# Antibody edits against Cag4

The target is Cag pathogenicity island protein Cag4, from an unclassified Exiguobacterium.

Target sequence, possibly a single domain (residues unprefixed): MPLTSLNQYIAATNTHEFEKVLPHLDSSFSHIFNGQLRDQMDEIKAYFTSNWKAIQDEDYSVRDVQYTYVDTNETVLLVIYTYHFKGIQNGQLIEGQGKATNIYRKNDLTKKWVLLHEHLSKS

Starting Fv (heavy chain H:, light chain L:, each numbered sequentially): VH: EVQLVESGGGLVQPGGSLRLSCAASGFTFSHYYIHWVRQAPGKGLEWVAYIRAKWGETSYADSVKGRFTISADTSKNTAYLQMNSLRAEDTAVYYCARDLFPYTFDFDLAYWGQGTLVTVSS VL: DIQMTQSPSSLSASVGDRVTITCRASQSIYGGLAWYQQKPGKAPKLLIYSANSLQSGVPSRFSGSRSGTDFTLTISSLQPEDFATYYCQQSRSTPLTFGQGTKVEIK

Computed backbone of the complex, before any changes:
């Protein structure tokens, strides 16, 4: 169920604990935000944990979710959505939004959908 | 188990006020959108308002804006609908409902209470 | 505001029939559409979310599809317990809006 996998990933990110996010990521996972590509897991962990330190109590949500299978065997999924966040930075409520592109792949061994790629484009 | 229980419905005169309650259990109350949806006798469904207690996010239908106020008490896991300046057309069964997912804004109302009847009549 | 035009307003069908209910949005909502079943005296029950995703506990004879701004709820083999009123709802933006409903009567 593609939407369940997205929701589980988003819920995991809202724990602000990278060990809870990691099971949702493929071993080859790569991430782009603000034009910066990160394709090493320690860099990705550093990005997430640094973000949660900079934005306290971050509340990340998604809307306008669209998805399509990009292969005939329905094992690779393109997901596009609008992301929103709110949180506290320097004692002040901040918020923002942007567009996200996720690529999910069905893991051959576990049969679970895992995130291969995430591109975030701030609006 | 997710549960929503409405209360506070009754008979009220036009121009009067009434407060509905939606007592919630079985989930992290502040993170989910709680909606009020009403259904006039023999009519369809009409969305009224929502609240998400985290950050105090609210929204109202135009038909109730300025007259109804949605609020929440997270210590009691309860949402409230304060209805003022009631009109005959506000007569309906009022349901509270919770979204399916806490972090997706596609407002899919997966869990519903039993409803409480509000009758506005002289 | 996004208007949802649902059709038909009512229909009668026999047990075992394939039933189709349609809903049109007045503007693009992508896949942001839910379907509900409501029996007399009861709260609505979510059947389908995101146009074609079956809610947990809903029988597989229910399915949803989308073509542009046109949405379809299908009951592949109508059962006696499917007597109810069905509503579509756009789920993308406030004010959330419902179709006027389709009453399904079992012959």
């Amino acid at each position: 169920m593609p939407l369940t996998s997205l929701n589980q990933y988003i819920a995991a990110t809202n724990t602000h604990e990278f060990e809870k996010v990691l099971p949702h990521l493929d071993s080859s996972f790569s991430h782009i935000f603000n034009g910066q590509l990160r394709d090493q897991m320690d860099e990705i962990k550093a990005y997430f944990t640094s973000n949660w330190k900079a934005i306290q109590d971050e509340d990340y949500s998604v809307r306008d979710v669209q998805y399509t299978y990009v292969d005939t065997n329905e094992t690779v999924l393109l997901v596009i959505y609008t992301y929103h966040f709110k949180g506290i930075q320097n004692g002040q409520l901040i918020e923002g939004q942007g567009k996200a592109t996720n690529i999910y792949r069905k893991n051959d061994l576990t049969k679970k959908w895992v995130l291969l790629h995430e591109h975030l484009s701030k609006s | 188990e997710v549960q929503l229980v409405e209360s506070g419905g009754g008979l009220v005169q036009p121009g009067g006020s009434l407060r509905l309650s939606c007592a919630a259990s079985g989930f992290t109350f502040s993170h989910y959108y709680i909606h009020w949806v009403r259904q006039a006798p023999g009519k369809g469904l009409e969305w009224v308002a929502y609240i998400r207690a985290k950050w105090g996010e609210t929204s109202y239908a135009d038909s109730v804006k300025g007259r109804f106020t949605i609020s929440a008490d997270t210590s009691k896991n309860t949402a409230y609908l304060q209805m003022n300046s009631l009109r005959a057309e506000d007569t309906a069964v009022y349901y509270c409902a919770r979204d399916l997912f806490p972090y997706t804004f596609d407002f899919d109302l997966a869990y519903w209470g039993q409803g409480t009847l509000v009758t506005v009549s002289s | 505001d996004i208007q949802m035009t649902q059709s038909p307003s009512s229909l009668s069908a026999s047990v075992g029939d394939r039933v189709t209910i349609t809903c049109r949005a007045s503007q693009s909502i992508y896949g942001g559409l839910a379907w509900y079943q409501q029996k007399p005296g009861k709260a609505p029950k979510l059947l389908i979310y995101s146009a074609n995703s079956l809610q947990s506990g809903v029988p597989s004879r229910f399915s949803g599809s989308r073509s542009g701004t046109d949405f379809t709820l299908t009951i592949s083999s109508l059962q006696p317990e499917d007597f109810a009123t069905y509503y579509c709802q756009q789920s993308r933006s406030t004010p959330l809006t419902f179709g006027q409903g389709t009453k399904v009567e079992i012959k």

All structures and outcomes here are computed, not measured, with each effect judged by comparing predicted interfaces.

## H:F101L and H:T104Y

What happens when these CDR-H3 side chains become leucine and tyrosine?

Prediction: The modelled interface deteriorates. H:L101 keeps the phenylalanine's contact with N7, but H:Y104 only grazes V62 and R63, whereas threonine rested against V62. The larger ring may fit poorly, though neither edit is tested alone. The starting sequence remains the working design.

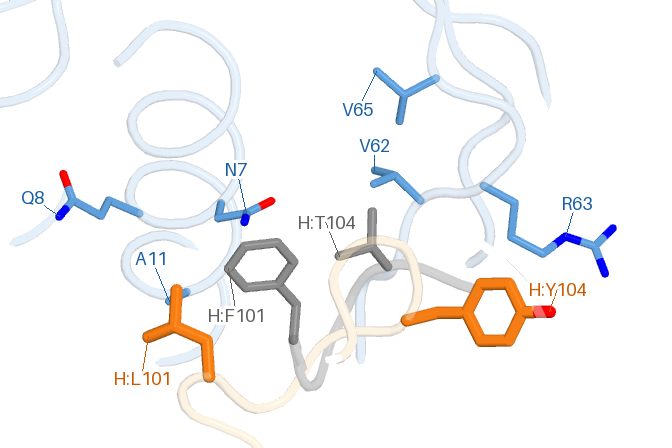
H:T104Y and H:F101L near N7, V62 and R63, with old side chains gray, new ones orange and target residues blue. In every panel, a dashed line is a polar contact in that particular model; the text follows the consensus of the predictions, so the two can differ.

## H:Y103E

Can glutamate replace this CDR-H3 tyrosine?

Prediction: The edit is computed to be highly unfavorable and is dropped. Tyrosine lies against I10, A11, N14 and S61 and forms a backbone-to-backbone hydrogen bond with V62. With glutamate, the antibody cannot be placed reliably. A flexible, charged side chain probably covers this partly nonpolar surface poorly.

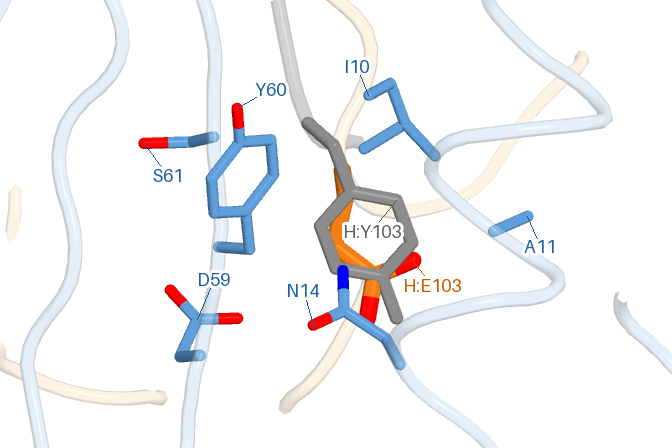
H:Y103E beside I10, A11, N14 and S61.

## H:W55E and L:Y49F

What follows from an acid in CDR-H2 and one less hydroxyl in the light framework?

Prediction: The modelled interaction gets much weaker, so neither edit stays. H:W55 hydrogen-bonds to D59 and covers D59, K86, G87, I88 and L93, while L:Y49 merely brushes M1, L3 and T4. The variant has no dependable pose. Losing the ring and putting negative charge near D59 is a plausible cause.

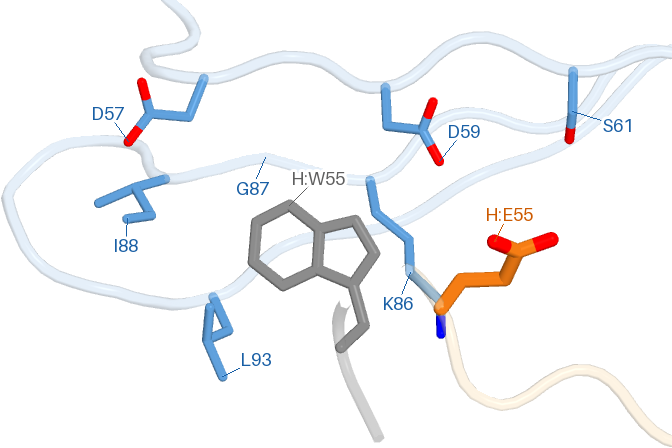
H:W55E beside D59, K86, I88 and L93.

## H:W55R and H:F101E

How does arginine fare at H:55, paired with glutamate in CDR-H3?

Prediction: The modelled interface is about as good as before, and the working design stands. In a shifted pose, H:R55 contacts D59 and H84, and its backbone hydrogen-bonds to K86. H:E101 still meets N7. H:E57 loses its uncomfortable closeness to D59 and trades a salt bridge with K86 for one with R63, which may offset the lost tryptophan contacts.

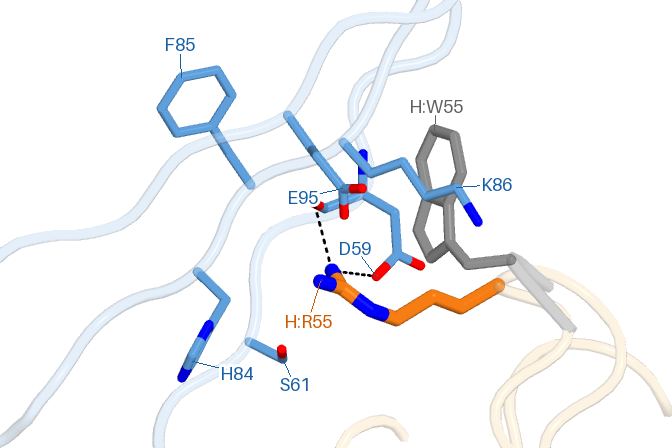
H:W55R near D59, H84 and K86, with the old binder laid onto the new pose.

## L:N52S

What does shortening this CDR-L2 side chain do?

Prediction: The modelled interface improves, and L:N52S enters the working design. Asparagine hydrogen-bonds to Y67, whereas serine has no lasting contact with the target. These contacts do not explain the gain.

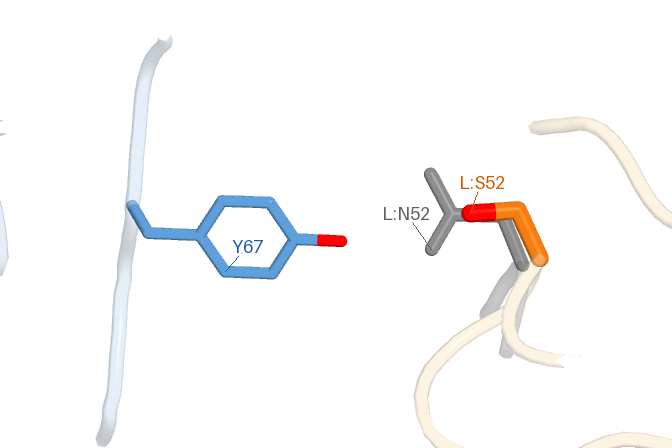
L:N52S near Y67.

## H:Y103M and H:F105Q

Can flexible, uncharged side chains replace these CDR-H3 rings?

Prediction: The pair is predicted to destabilize the complex severely and is discarded. H:Y103 covers I10, A11 and N14, H:F105 leans on R63, and both make backbone hydrogen bonds with V62. No reliable pose emerges for the variant. The rings may help seat the loop so that those bonds can form.

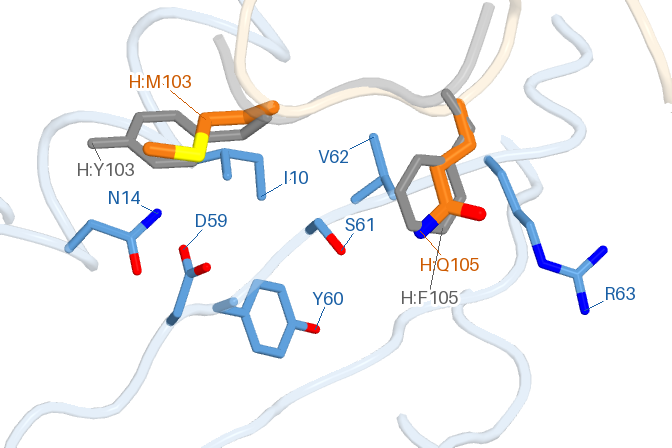
H:Y103M and H:F105Q near I10, N14, V62 and R63.

## H:T104S and L:G31E

What comes of removing a methyl group in CDR-H3 and adding glutamate to CDR-L1?

Prediction: The modelled interaction gets stronger, and both edits are kept. H:104 exchanges a hydrogen bond with N7 for one from its backbone to R63. Where glycine had no steady contact, L:E31 reaches P2 and Y67 and hydrogen-bonds to the latter. Elsewhere, H:F105 gains L3, while H:W55 loses its bond to D59. The added light-chain contacts may help, but the credit cannot be divided.

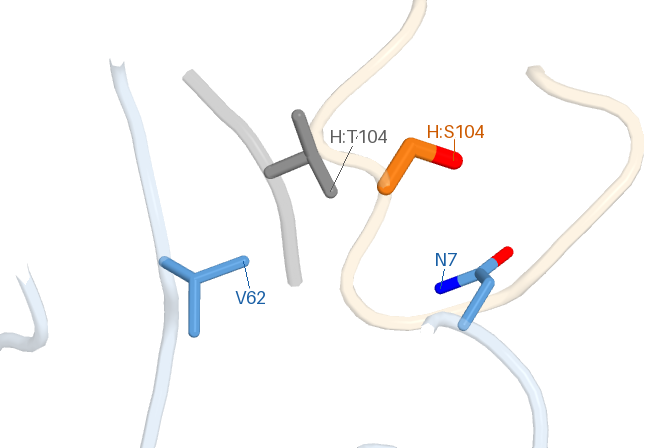
H:T104S near N7 and V62.

## H:D99N and L:R92Y

What is the effect of removing charges from CDR-H3 and CDR-L3?

Prediction: This pair is computed to be favorable and joins the working design. L:Y92 preserves arginine's hydrogen bond to the V65 backbone and also rests against that residue, plausibly a better match for a nonpolar neighbor. H:99 makes no steady target contact in either form, though it could act indirectly. H:W55 gains a bond to the D57 backbone as H:K54 loses its salt bridge with D57.

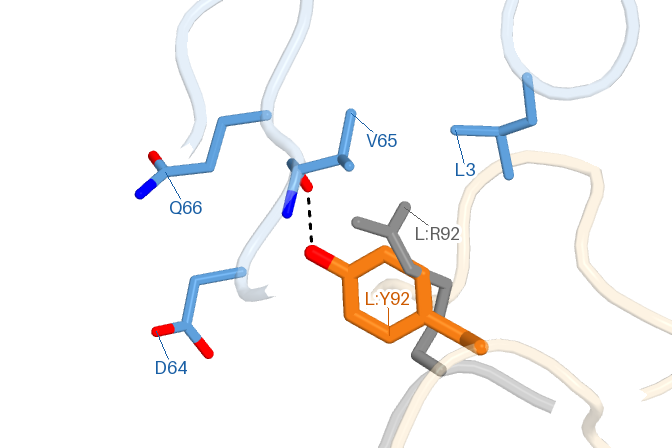
L:R92Y beside L3, D64, V65 and Q66.

## L:Y30A and L:Y92T

How do smaller side chains fare in place of these light-chain tyrosines?

Prediction: The modelled interface deteriorates sharply, so the tyrosines stay. L:Y30 spans L3, Q66 and Y67, but alanine retains only Y67. L:T92 gives up both the bond and the packing at V65 and just skims Y67. The small side chains probably leave this patch poorly covered.

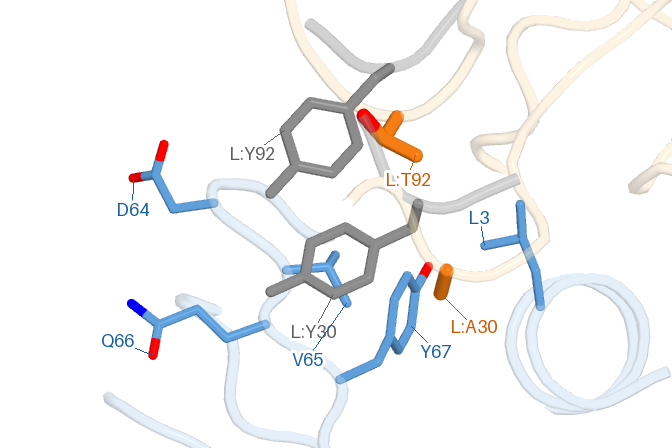
L:Y30A and L:Y92T near L3, V65, Q66 and Y67.

## L:E31S and L:G32P

What happens with serine and proline side by side in CDR-L1?

Prediction: The edits are computed to be strongly unfavorable and are not kept. L:E31 contacts P2, L3 and Y67, hydrogen-bonding to Y67 and the L3 backbone, while L:G32 lightly touches L3. The variant's placement is uncertain. Serine may be too short for those bonds, and proline may distort the loop.

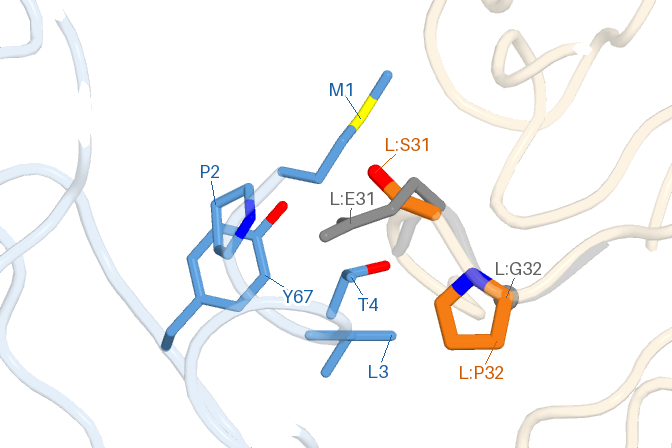
L:E31S and L:G32P near P2, L3 and Y67, with the variant laid onto the earlier pose.

## H:R52S and L:S50P

What results from serine in CDR-H2 and proline in CDR-L2?

Prediction: The modelled interaction becomes far weaker, and the variant is set aside. Serine loses the salt bridge and packing that H:R52 has with D59. L:P50 contacts M1 in place of the hydrogen bond from L:S50 to T4. The antibody adopts a different pose, perhaps because both polar anchors are gone.

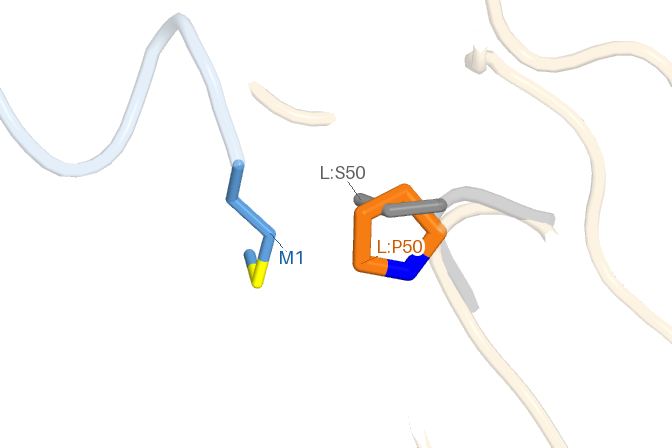
L:S50P near M1, with the old binder laid onto the new pose.

## H:K54G and L:Y92G

What does glycine do at these CDR-H2 and CDR-L3 positions?

Prediction: A large destabilization of the complex is predicted, and the working design is unchanged. H:K54 lies along D57 and D59, and L:Y92 engages V65. Without them, no trustworthy pose is found. Glycine removes contact surface and may also loosen both loops.

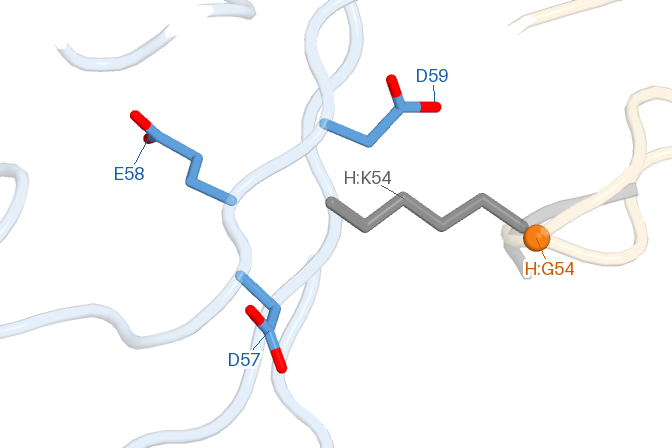
H:K54G near D57, E58 and D59, with the variant laid onto the earlier pose.

## L:Y30M and L:E31L

Can nonpolar side chains take over these CDR-L1 positions?

Prediction: The modelled interface deteriorates greatly, and both edits are dropped. The pose shifts, with L:M30 keeping Q66 but losing L3 and Y67. L:L31 only brushes V65, Q66 and Y67, and cannot form glutamate's side-chain hydrogen bonds. Hydrophobicity alone seems insufficient here, and new salt bridges from H:K54 do not compensate.

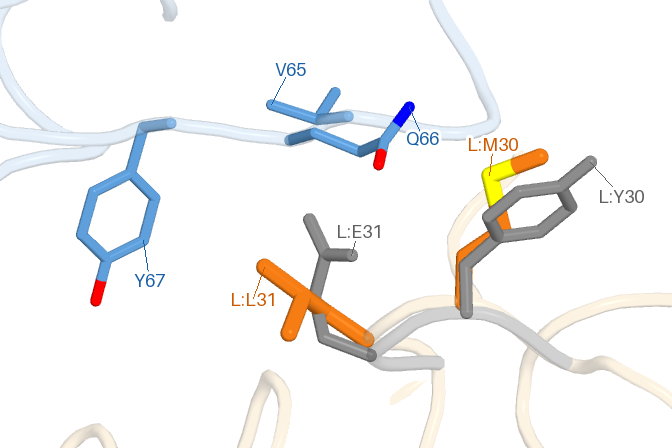
L:Y30M and L:E31L near V65, Q66 and Y67, with the old binder laid onto the new pose.

## H:Y33D and L:Y92L

What if aspartate and leucine replace these CDR-H1 and CDR-L3 tyrosines?

Prediction: The modelled interaction is essentially unchanged, so the working design stays. H:33 loses its hydrogen bond to R63, and L:92 trades its V65 contacts for packing against L3. That nonpolar contact may make up the difference, along with new links from H:K54 to D57 and H:E57 to S61.

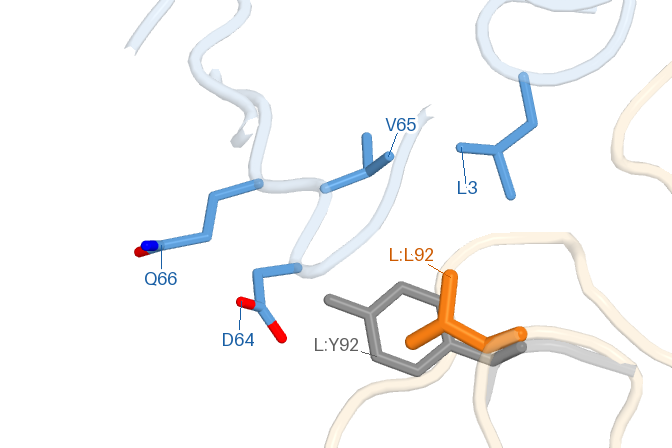
L:Y92L beside L3, V65 and Q66.

## H:Y103F

Does the hydroxyl of this CDR-H3 tyrosine matter?

Prediction: The edit is computed to be roughly neutral and is not adopted. Phenylalanine keeps tyrosine's contacts with A11, N14 and T15 and its backbone hydrogen bond to N14, suggesting that the ring does the work.

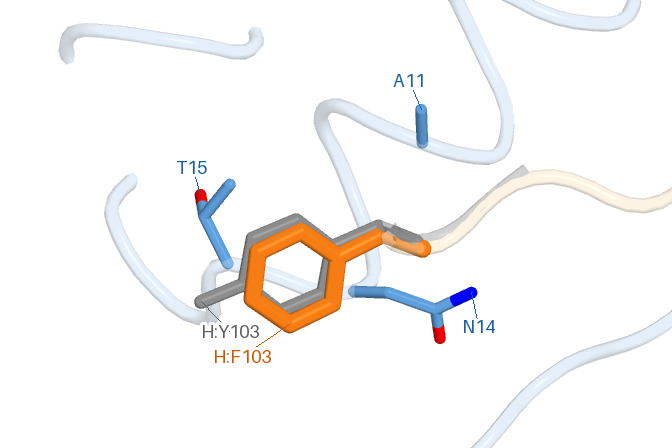
H:Y103F beside A11, N14 and T15.

## The resulting design

The best design carries H:D99N, H:T104S, L:G31E, L:N52S and L:R92Y. Its modelled interface is far better than the starting one and is predicted with confidence.

Final sequence: VH: EVQLVESGGGLVQPGGSLRLSCAASGFTFSHYYIHWVRQAPGKGLEWVAYIRAKWGETSYADSVKGRFTISADTSKNTAYLQMNSLRAEDTAVYYCARNLFPYSFDFDLAYWGQGTLVTVSS VL: DIQMTQSPSSLSASVGDRVTITCRASQSIYEGLAWYQQKPGKAPKLLIYSASSLQSGVPSRFSGSRSGTDFTLTISSLQPEDFATYYCQQSYSTPLTFGQGTKVEIK

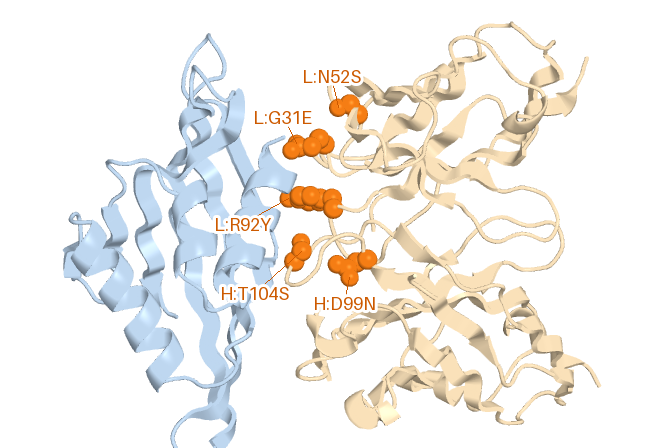
The final complex, with the target pale blue, the binder pale orange and side chains that differ from the start as orange spheres.

## What Cag4 wants from a binder

In CDR-H3, the predictions favor an aromatic ring at H:103, against the helical residues A11, N14 and T15. This is the clearest preference, since single edits test it. Beside it, the small H:S104 hydrogen-bonds to N7, and H:F105 covers L6, N7, I10, V62 and V65.

In CDR-H2, they favor basic H:R52 and H:K54 by the acidic D57 and D59, with H:W55 spread over K86, I88 and L93. Arginine at H:55 is tolerated in one pairing. Nearby, H:E57 forms a salt bridge with R63.

In the light chain, they favor tyrosine at L:30, glutamate at L:31 to bond with Y67 and the L3 backbone, serine at L:50 and L:52, and a sizeable side chain such as tyrosine or leucine at L:92.

The predictions argue against glutamate at H:103. With less certainty, because the edits come in pairs, they also disfavor an acid at H:55, tyrosine at H:104, prolines at L:32 and L:50, nonpolar replacements at L:30 and L:31, and very small side chains at H:52, H:54, L:30 and L:92.